# Side-chain changes in a minibinder against a protein arginine phosphatase

The target was the low molecular weight protein arginine phosphatase from Clostridia bacterium.

Target sequence: MKRILIVCTGNTCRSPMAGALAAKLAGEEFGREVEIKTAGIAAFPGAPASPQAVTVMEEKGLDLAEHAAQPVSLELVEWAELILTMTAGHKQVMLGQFPQAGQKLFTLGEYAGNPAPQEIPDPFGGTVEDYRRTAQVLEEALRGVLAVLSKEN

Starting binder sequence: GKYNISRRFLVELKSETVRRVAGYAGKTPSPEEIRKVVDEYLDNVDYGKYPPLTLMNEFFELARKEFGV

Co-folded model of the target and the binder:
Amino acid sequence: MKRILIVCTGNTCRSPMAGALAAKLAGEEFGREVEIKTAGIAAFPGAPASPQAVTVMEEKGLDLAEHAAQPVSLELVEWAELILTMTAGHKQVMLGQFPQAGQKLFTLGEYAGNPAPQEIPDPFGGTVEDYRRTAQVLEEALRGVLAVLSKEN
Amino acid sequence: GKYNISRRFLVELKSETVRRVAGYAGKTPSPEEIRKVVDEYLDNVDYGKYPPLTLMNEFFELARKEFGV
Repeated sequence: MKRILIVCTGNTCRSPMAGALAAKLAGEEFGREVEIKTAGIAAFPGAPASPQAVTVMEEKGLDLAEHAAQPVSLELVEWAELILTMTAGHKQVMLGQFPQAGQKLFTLGEYAGNPAPQEIPDPFGGTVEDYRRTAQVLEEALRGVLAVLSKEN
Repeated sequence: GKYNISRRFLVELKSETVRRVAGYAGKTPSPEEIRKVVDEYLDNVDYGKYPPLTLMNEFFELARKEFGV
């Protein structure tokens, strides 16, 4: 079971949705289990997922009601076999702080092998519809990631 | 060695941080207001000399004090 850390800014919007979507897609479309933790570069510890993220995930049968935000830590970085970030900026911050993790640290699009990798838009402060659009972008990116993981055995 | 992070990425991440902190205080600053706060901070810190997460944590705490959260 692959240990995956997914990182965004606040750990209340993009990364909680990404974690839920990745677990669902891994099981349903790729027939495998993954162990996922999520964290933020600037997270209020314990903060719940944004209401819009909860709503959009509920529409997909996924429950974010128990999500509690956490900051990135050395413990999480060491636990992870793969670290996935929403943007190149997140990746640069992570690489600067944890240079020895560089071999396992990628944006979603980089890991998927996308020659012009898509960065995940920040829906914070937006509508449920903005969150739906971000979730769709996440699903597409995560399918690419999981396709690569499935080939690694 | 010195940390290799571009100003553009720092502006992006700190802008996201201000939006979130302000939002928790019930405020929605304009993109211009956010950029002014971020630029003032980055113009007064030698961000190439410090670990990027240290700068993010410092800015996060400053923003929390400013918005009372």

All structures and binding outcomes were computational predictions, and none was measured.

## Round 1: arginine 20 to glutamate, tyrosine 50 to isoleucine

In the binder's first helix, Arg20 touched target Thr9 and Phe124 and formed a salt bridge with Asp122, but lay near the like-charged Arg14. Binder loop residue Tyr50 made no steady contact. The changes were predicted to enhance binding greatly and were carried forward. Glu20 kept the Phe124 contact, trading like charge near Arg14 for like charge near Asp122, while Ile50 stayed off the target. These contacts did not explain the gain.

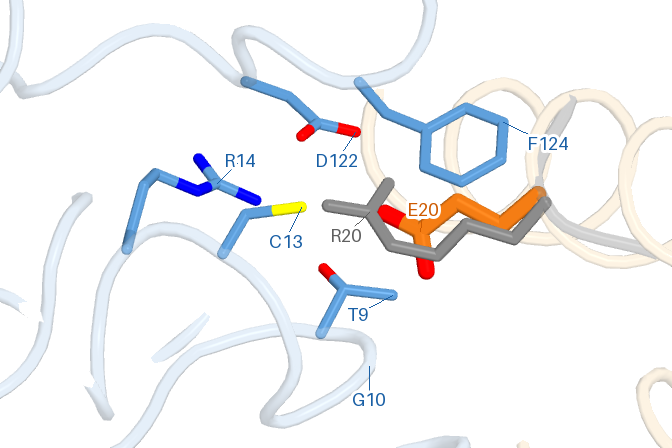
Arginine 20 to glutamate, with the old side chain gray, the new one orange, and target residues including Arg14, Asp122 and Phe124 blue. Only one of the repeated predictions is pictured each time, with dashes for its possible hydrogen bonds; the discussion ignores those that don't recur across predictions.

## Round 2: arginine 19 to leucine, methionine 56 to tyrosine

Binder Arg19 formed a salt bridge with target Asp122, and Met56, in the third helix, rested against target Ile41. The changes left the predicted hold far looser than the running best's. No reliable pose emerged. Losing the charge pair or crowding Ile41 with a rigid ring could have been responsible.

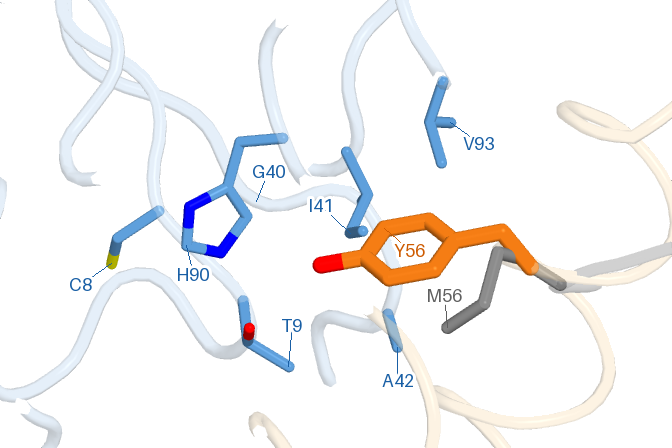
Methionine 56 to tyrosine, overlaid on the earlier pose near target Ile41 and Ala42.

## Round 3: glutamate 16 to lysine, tyrosine 24 to isoleucine

Binder Glu16 hydrogen-bonded to target Thr9 and paired with Arg14, while Tyr24 lay against target Phe44. In the model, the pair seemed to hurt binding severely. The variant could not be placed with confidence. Lysine probably turned attraction to Arg14 into repulsion, although losing the tyrosine ring may also have mattered.

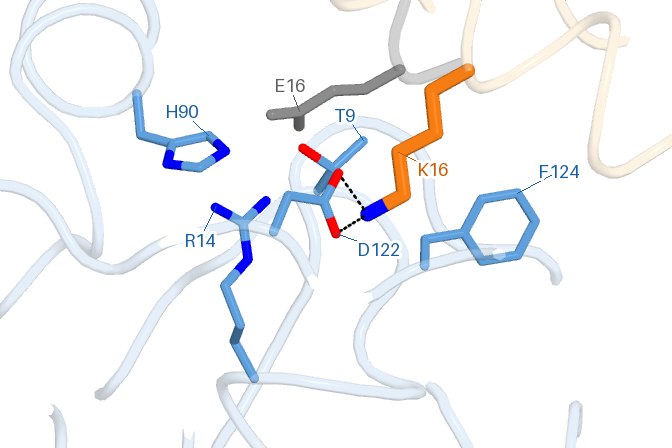
Glutamate 16 to lysine, near target Thr9, Arg14 and Asp122.

## Round 4: glutamate 20 to arginine, phenylalanine 60 to tyrosine

Binder Glu20 touched target Phe124, and Phe60, in the third helix, covered target Ala42, Ala43 and Phe44. Predicted affinity decreased sharply against the running best. Arg20 regained its salt bridge and hydrogen-bonded to target Thr12, but Tyr60 reached only Phe44, which binder Val21 and Tyr24 no longer touched. Poorer packing around this target loop was a plausible cause.

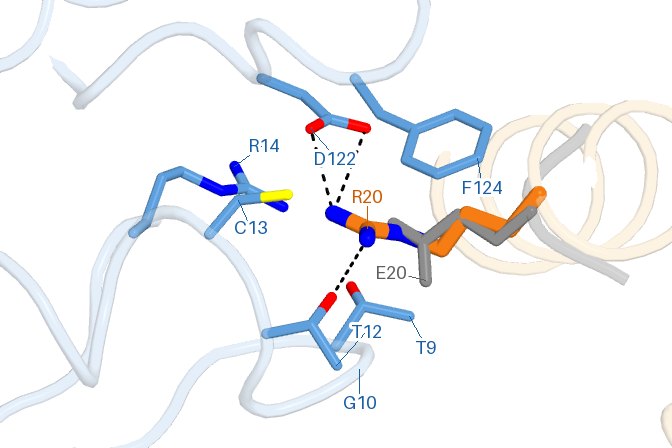
Glutamate 20 to arginine, near target Thr12, Arg14, Asp122 and Phe124.

## Round 5: methionine 56 to phenylalanine, phenylalanine 60 to tyrosine

Binder Met56 and Phe60, a helical turn apart, together covered target Ile41 through Phe44. The changes were predicted to reduce binding greatly. No dependable pose was found, perhaps because the target loop could not accommodate the added bulk.

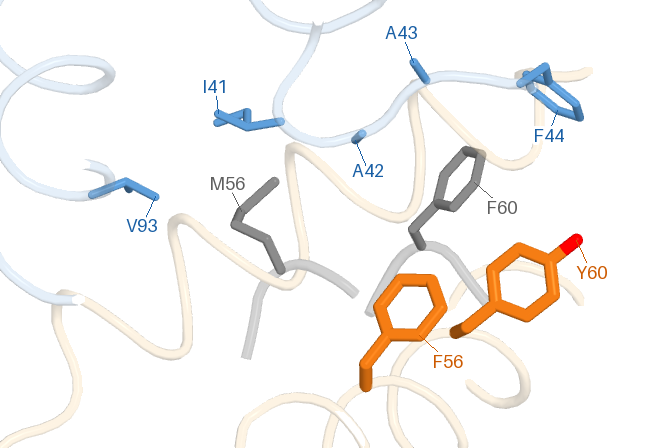
Methionine 56 to phenylalanine and phenylalanine 60 to tyrosine, overlaid on the earlier pose beside target Ile41 through Phe44.

## Round 6: valine 37 to phenylalanine, phenylalanine 60 to arginine

Val37, in the binder's second helix, had no steady contact, whereas Phe60 lay across target Ala42, Ala43 and Phe44. The modelled hold became tighter, and this variant became the running best. Arg60 hydrogen-bonded to the Ala43 backbone while still touching Phe44. Arginine plausibly suited this loop by combining a nonpolar stem with a hydrogen-bonding tip, though Phe37 may have contributed from outside the interface.

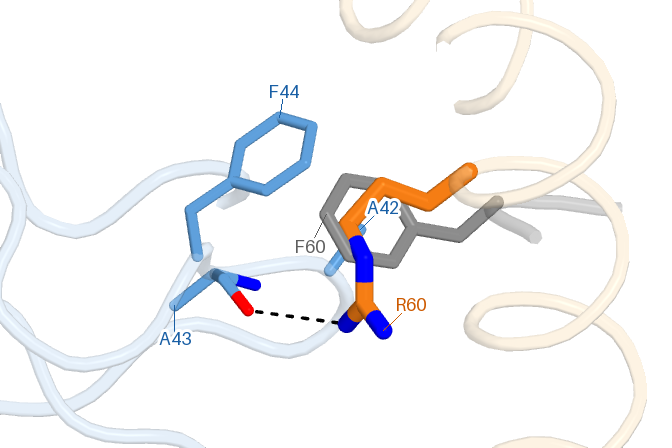
Phenylalanine 60 to arginine, beside target Ala42, Ala43 and Phe44.

## Round 7: threonine 54 to isoleucine, arginine 64 to glutamate

In the binder's third helix, Thr54 grazed target Gln97 and Arg64 leaned on target Phe44. The pair seemed to hurt predicted binding. Both new residues kept those contacts, but binder Val21 and Tyr24 lost Phe44. A negative side chain may have suited the aromatic ring less well than a positive one.

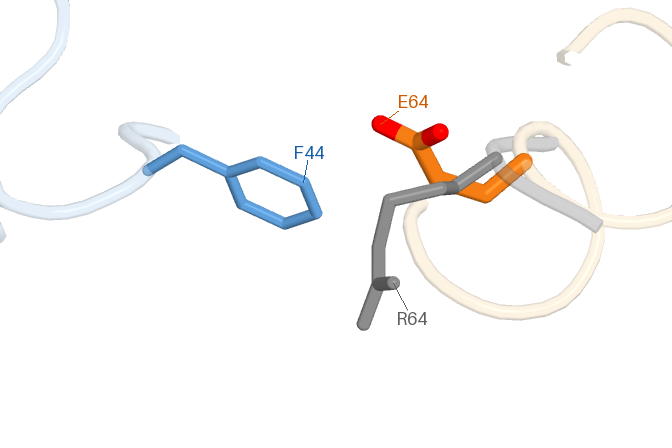
Arginine 64 to glutamate, beside target Phe44.

## Round 8: glutamate 20 to arginine, leucine 53 to arginine

Binder Glu20 touched target Phe124. Leu53, in the third helix, nestled among target Ile41, Val72, Gln97 and Phe98, with a backbone hydrogen bond to Gln97. Computed affinity decreased steeply. The pose was uncertain, and placing a charge in the largely hydrophobic site of Leu53 was the likelier cause.

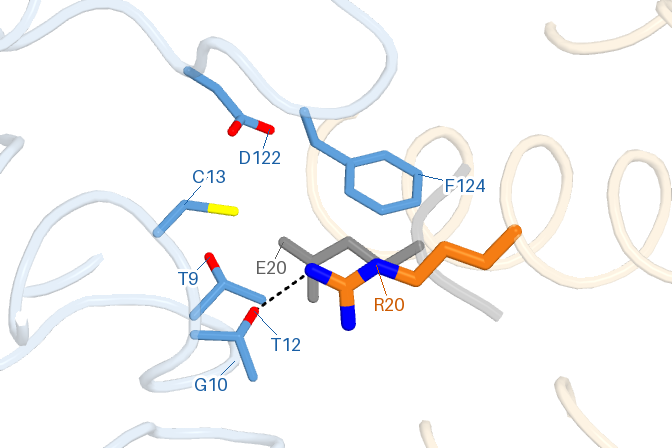
Glutamate 20 to arginine, near target Thr9, Asp122 and Phe124.

## Round 9: phenylalanine 9 to aspartate, proline 51 to lysine

Phe9, in the binder's first helix, lay over target Ala88, Gly89 and Gln92, while loop residue Pro51 brushed target Gln97. The prediction was a large reduction in binding. Lys51 settled against Gln97, but Asp9 touched only Gly89, and binder Ser6 lost its backbone hydrogen bond to Gln92. A short, charged side chain probably could not replace a ring spread over this helix surface.

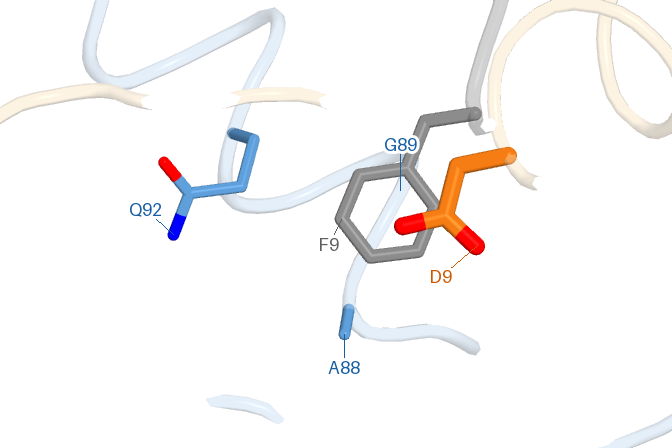
Phenylalanine 9 to aspartate, beside target Ala88, Gly89 and Gln92.

## Round 10: glutamate 20 to arginine, arginine 64 to lysine

Binder Glu20 and Arg64 rested on target Phe124 and Phe44, respectively. The changes left the predicted hold about as it was, and the running best stood. Both contacts survived, and Arg20 again paired with target Asp122 while lying near Arg14. Those opposing charge effects may have cancelled. The result suggested that the partner changes drove the outcomes of rounds 1, 4 and 8.

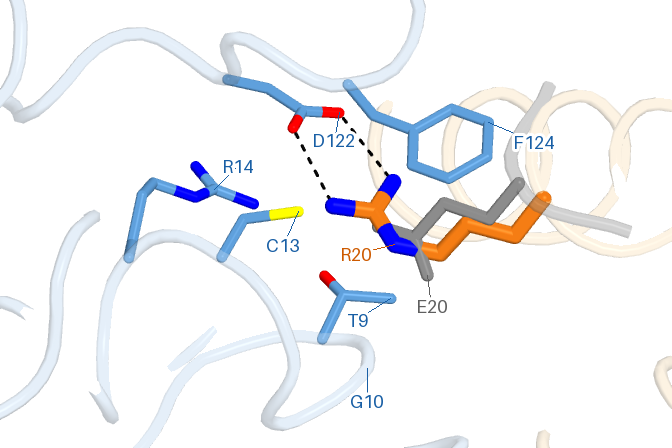
Glutamate 20 to arginine, near target Arg14, Asp122 and Phe124.

## Round 11: asparagine 4 to leucine, glutamate 20 to valine

Binder loop residue Asn4 made a backbone hydrogen bond to target Gln92, and Glu20 touched target Phe124. The pair appeared to hurt modelled binding badly. Val20 kept its contact, but Leu4 only skimmed Gln92. Leucine may have shifted the loop out of hydrogen-bonding position, although valine's poor helix-forming tendency could also have contributed.

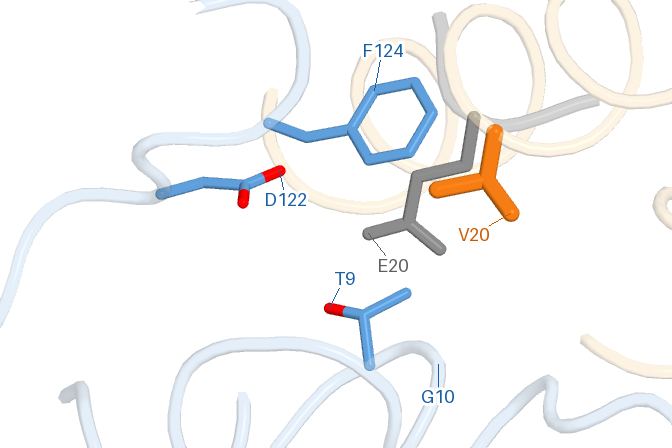
Glutamate 20 to valine, near target Asp122 and Phe124.

## Round 12: lysine 14 to methionine, arginine 64 to lysine

Lys14, in the binder's first helix, had no steady contact, and Arg64 lay against target Phe44. Predicted affinity increased, making this the running best. Lys64 stayed on Phe44, binder Tyr24 moved from Phe44 to target Phe124, and Arg60 gained target Ala42. Met14 remained off the target, but since Lys64 had brought no gain in round 10, an indirect effect of methionine was plausible.

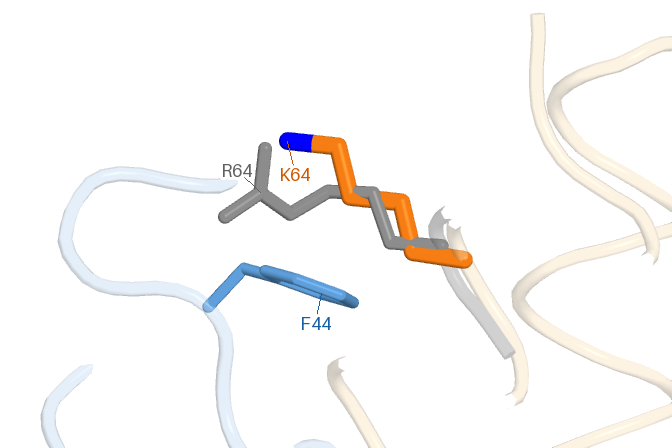
Arginine 64 to lysine, beside target Phe44.

## Round 13: proline 51 to alanine, lysine 64 to arginine

Binder Pro51 lightly contacted target Gln97, and Lys64 touched target Phe44. The changes were predicted to do essentially nothing to binding and were not kept. Ala51 and Arg64 made the same contacts, suggesting that either long, positive side chain could serve beside Phe44.

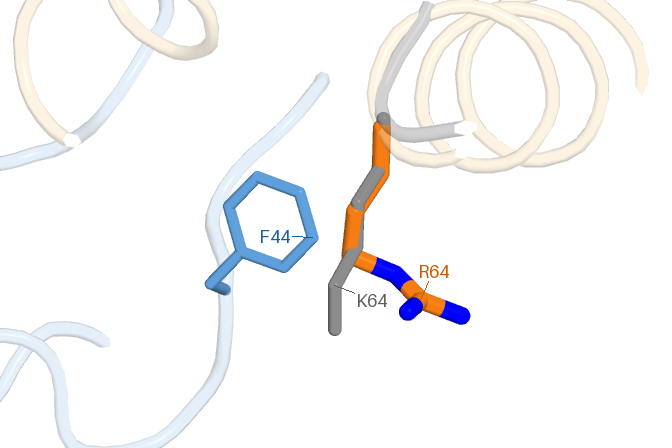
Lysine 64 to arginine, beside target Phe44.

## Round 14: proline 52 to glutamate, arginine 60 to isoleucine

Pro52, at the start of the binder's third helix, fitted against target Val93, Gly96 and Gln97. Arg60 spanned target Ala42 through Phe44 and hydrogen-bonded to the Ala43 backbone. The computed hold became much looser. Glu52 reached only Val93, and Ile60 lost Ala43, having no side-chain donor for that bond. Either loss could have accounted for the decline.

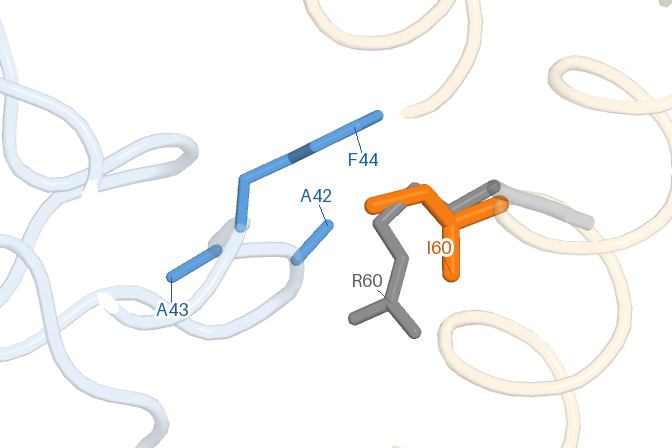
Arginine 60 to isoleucine, beside target Ala42, Ala43 and Phe44.

## Round 15: isoleucine 5 to methionine, glutamate 20 to isoleucine

Binder loop residue Ile5 touched target Gln92, while Glu20 lay on target Phe124 near the like-charged Asp122. The pair seemed neutral for predicted binding and was not adopted. Met5 extended to target Val93 and Ile20 kept Phe124, but binder Tyr24 lost that ring. Position 20 apparently needed no charge. Isoleucine resembles valine, so this also cast suspicion on Leu4 in round 11.

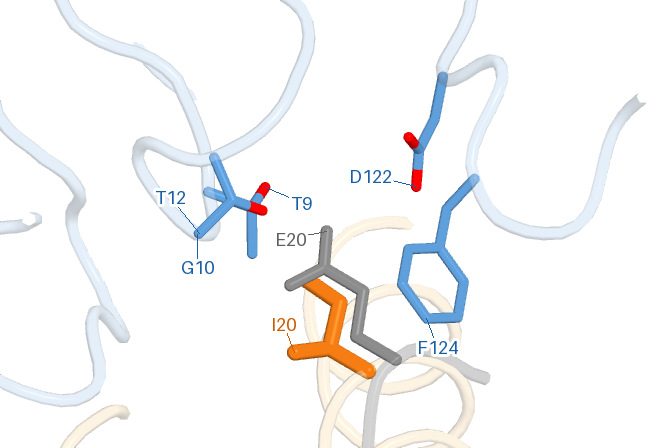
Glutamate 20 to isoleucine, near target Asp122 and Phe124.

## Round 16: isoleucine 5 to histidine, phenylalanine 9 to tyrosine

Binder Ile5 contacted target Gln92, and Phe9 covered target Ala88, Gly89 and Gln92. Predicted affinity was roughly maintained, and the running best was retained. His5 only grazed Gln92, whereas Tyr9 preserved the ring's contacts. Aromatic coverage at position 9 probably mattered more than the side chain at position 5.

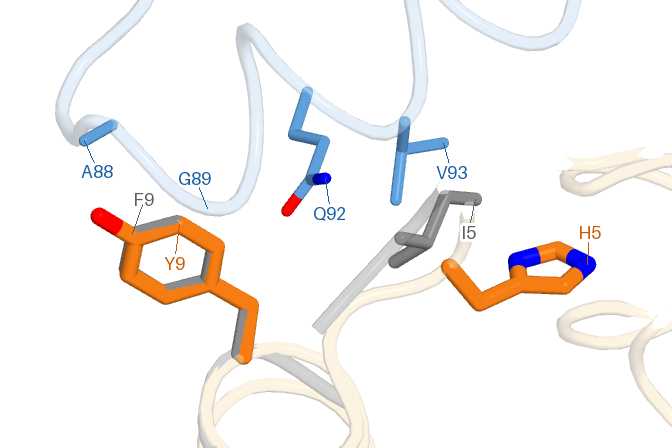
Isoleucine 5 to histidine and phenylalanine 9 to tyrosine, beside target Ala88, Gly89, Gln92 and Val93.

## Round 17: proline 52 to arginine, arginine 60 to valine

Binder Pro52 sat against target Val93, Gly96 and Gln97, and Arg60 engaged target Ala42 through Phe44. The changes were predicted to reduce binding greatly. Arg52 made a backbone hydrogen bond to Gln97 but lost Gly96, and Val60 lost Ala43. As in round 14, the compact proline, the arginine's hydrogen bond, or both appeared important.

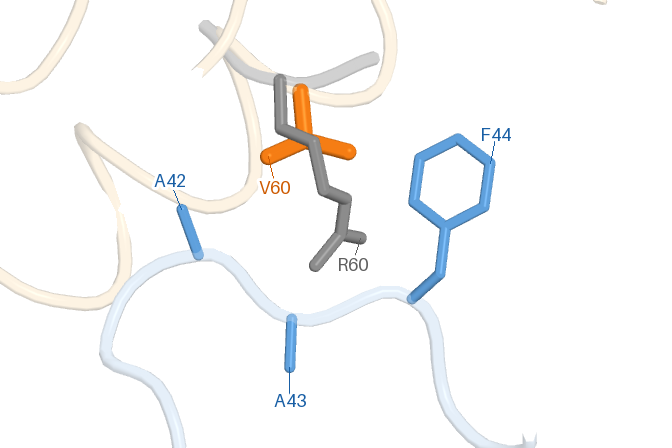
Arginine 60 to valine, beside target Ala42, Ala43 and Phe44.

## Round 18: leucine 13 to tyrosine, arginine 19 to lysine

In the binder's first helix, Leu13 fitted among target Ile41, Gly89 and His90, while Arg19 only skirted target Asp122 and Phe124. The changes left the modelled hold far looser. No credible pose was obtained. Because lysine conserved the charge at a marginal contact, crowding by Tyr13 was the more likely cause.

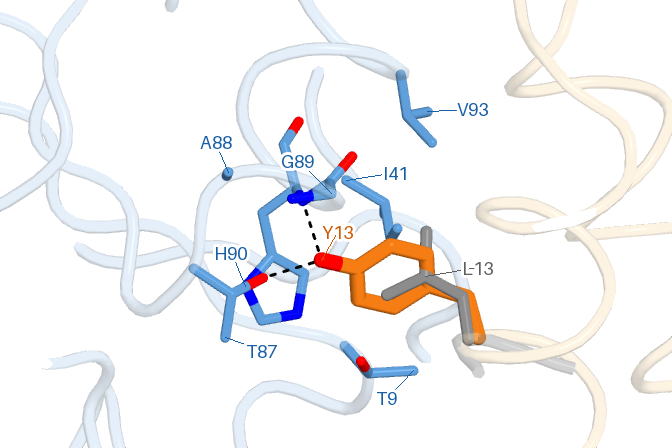
Leucine 13 to tyrosine, near target Ile41, Gly89 and His90.

## The final design

The best design overall came from round 12. It carried Met14, Glu20, Phe37, Ile50, Arg60 and Lys64, had a confidently modelled interface, and was predicted to bind far better than the starting design.

Final binder sequence: GKYNISRRFLVELMSETVREVAGYAGKTPSPEEIRKFVDEYLDNVDYGKIPPLTLMNEFRELAKKEFGV

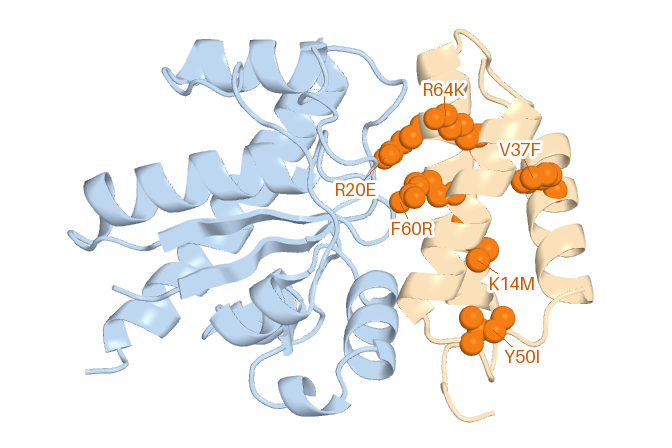
The final complex, with the target pale blue, the binder pale orange, and side chains differing from the start as orange spheres.

## What the predictions favored

Because changes came in pairs, preferences at single positions remained inferences. The predictions favored an aromatic ring at binder position 9 over target Ala88, Gly89 and Gln92, leucine at 13 and 53 and methionine at 56 around target Ile41, and proline at 52 against target Gly96. Among polar contacts, they favored binder Glu16 facing target Thr9 and Arg14, Arg60 reaching the target Ala43 backbone, and lysine or arginine at 64 beside target Phe44.

Binder positions 5 and 20 tolerated varied side chains. Every predicted gain included a more hydrophobic residue away from the interface, at 14, 37 or 50, possibly improving the binder's own packing.

The predictions argued against rings at binder positions 13 and 56, charges at 9, 52 and 53, charge reversal at 16 or 64, leucine at 4, and tyrosine, isoleucine or valine at 60.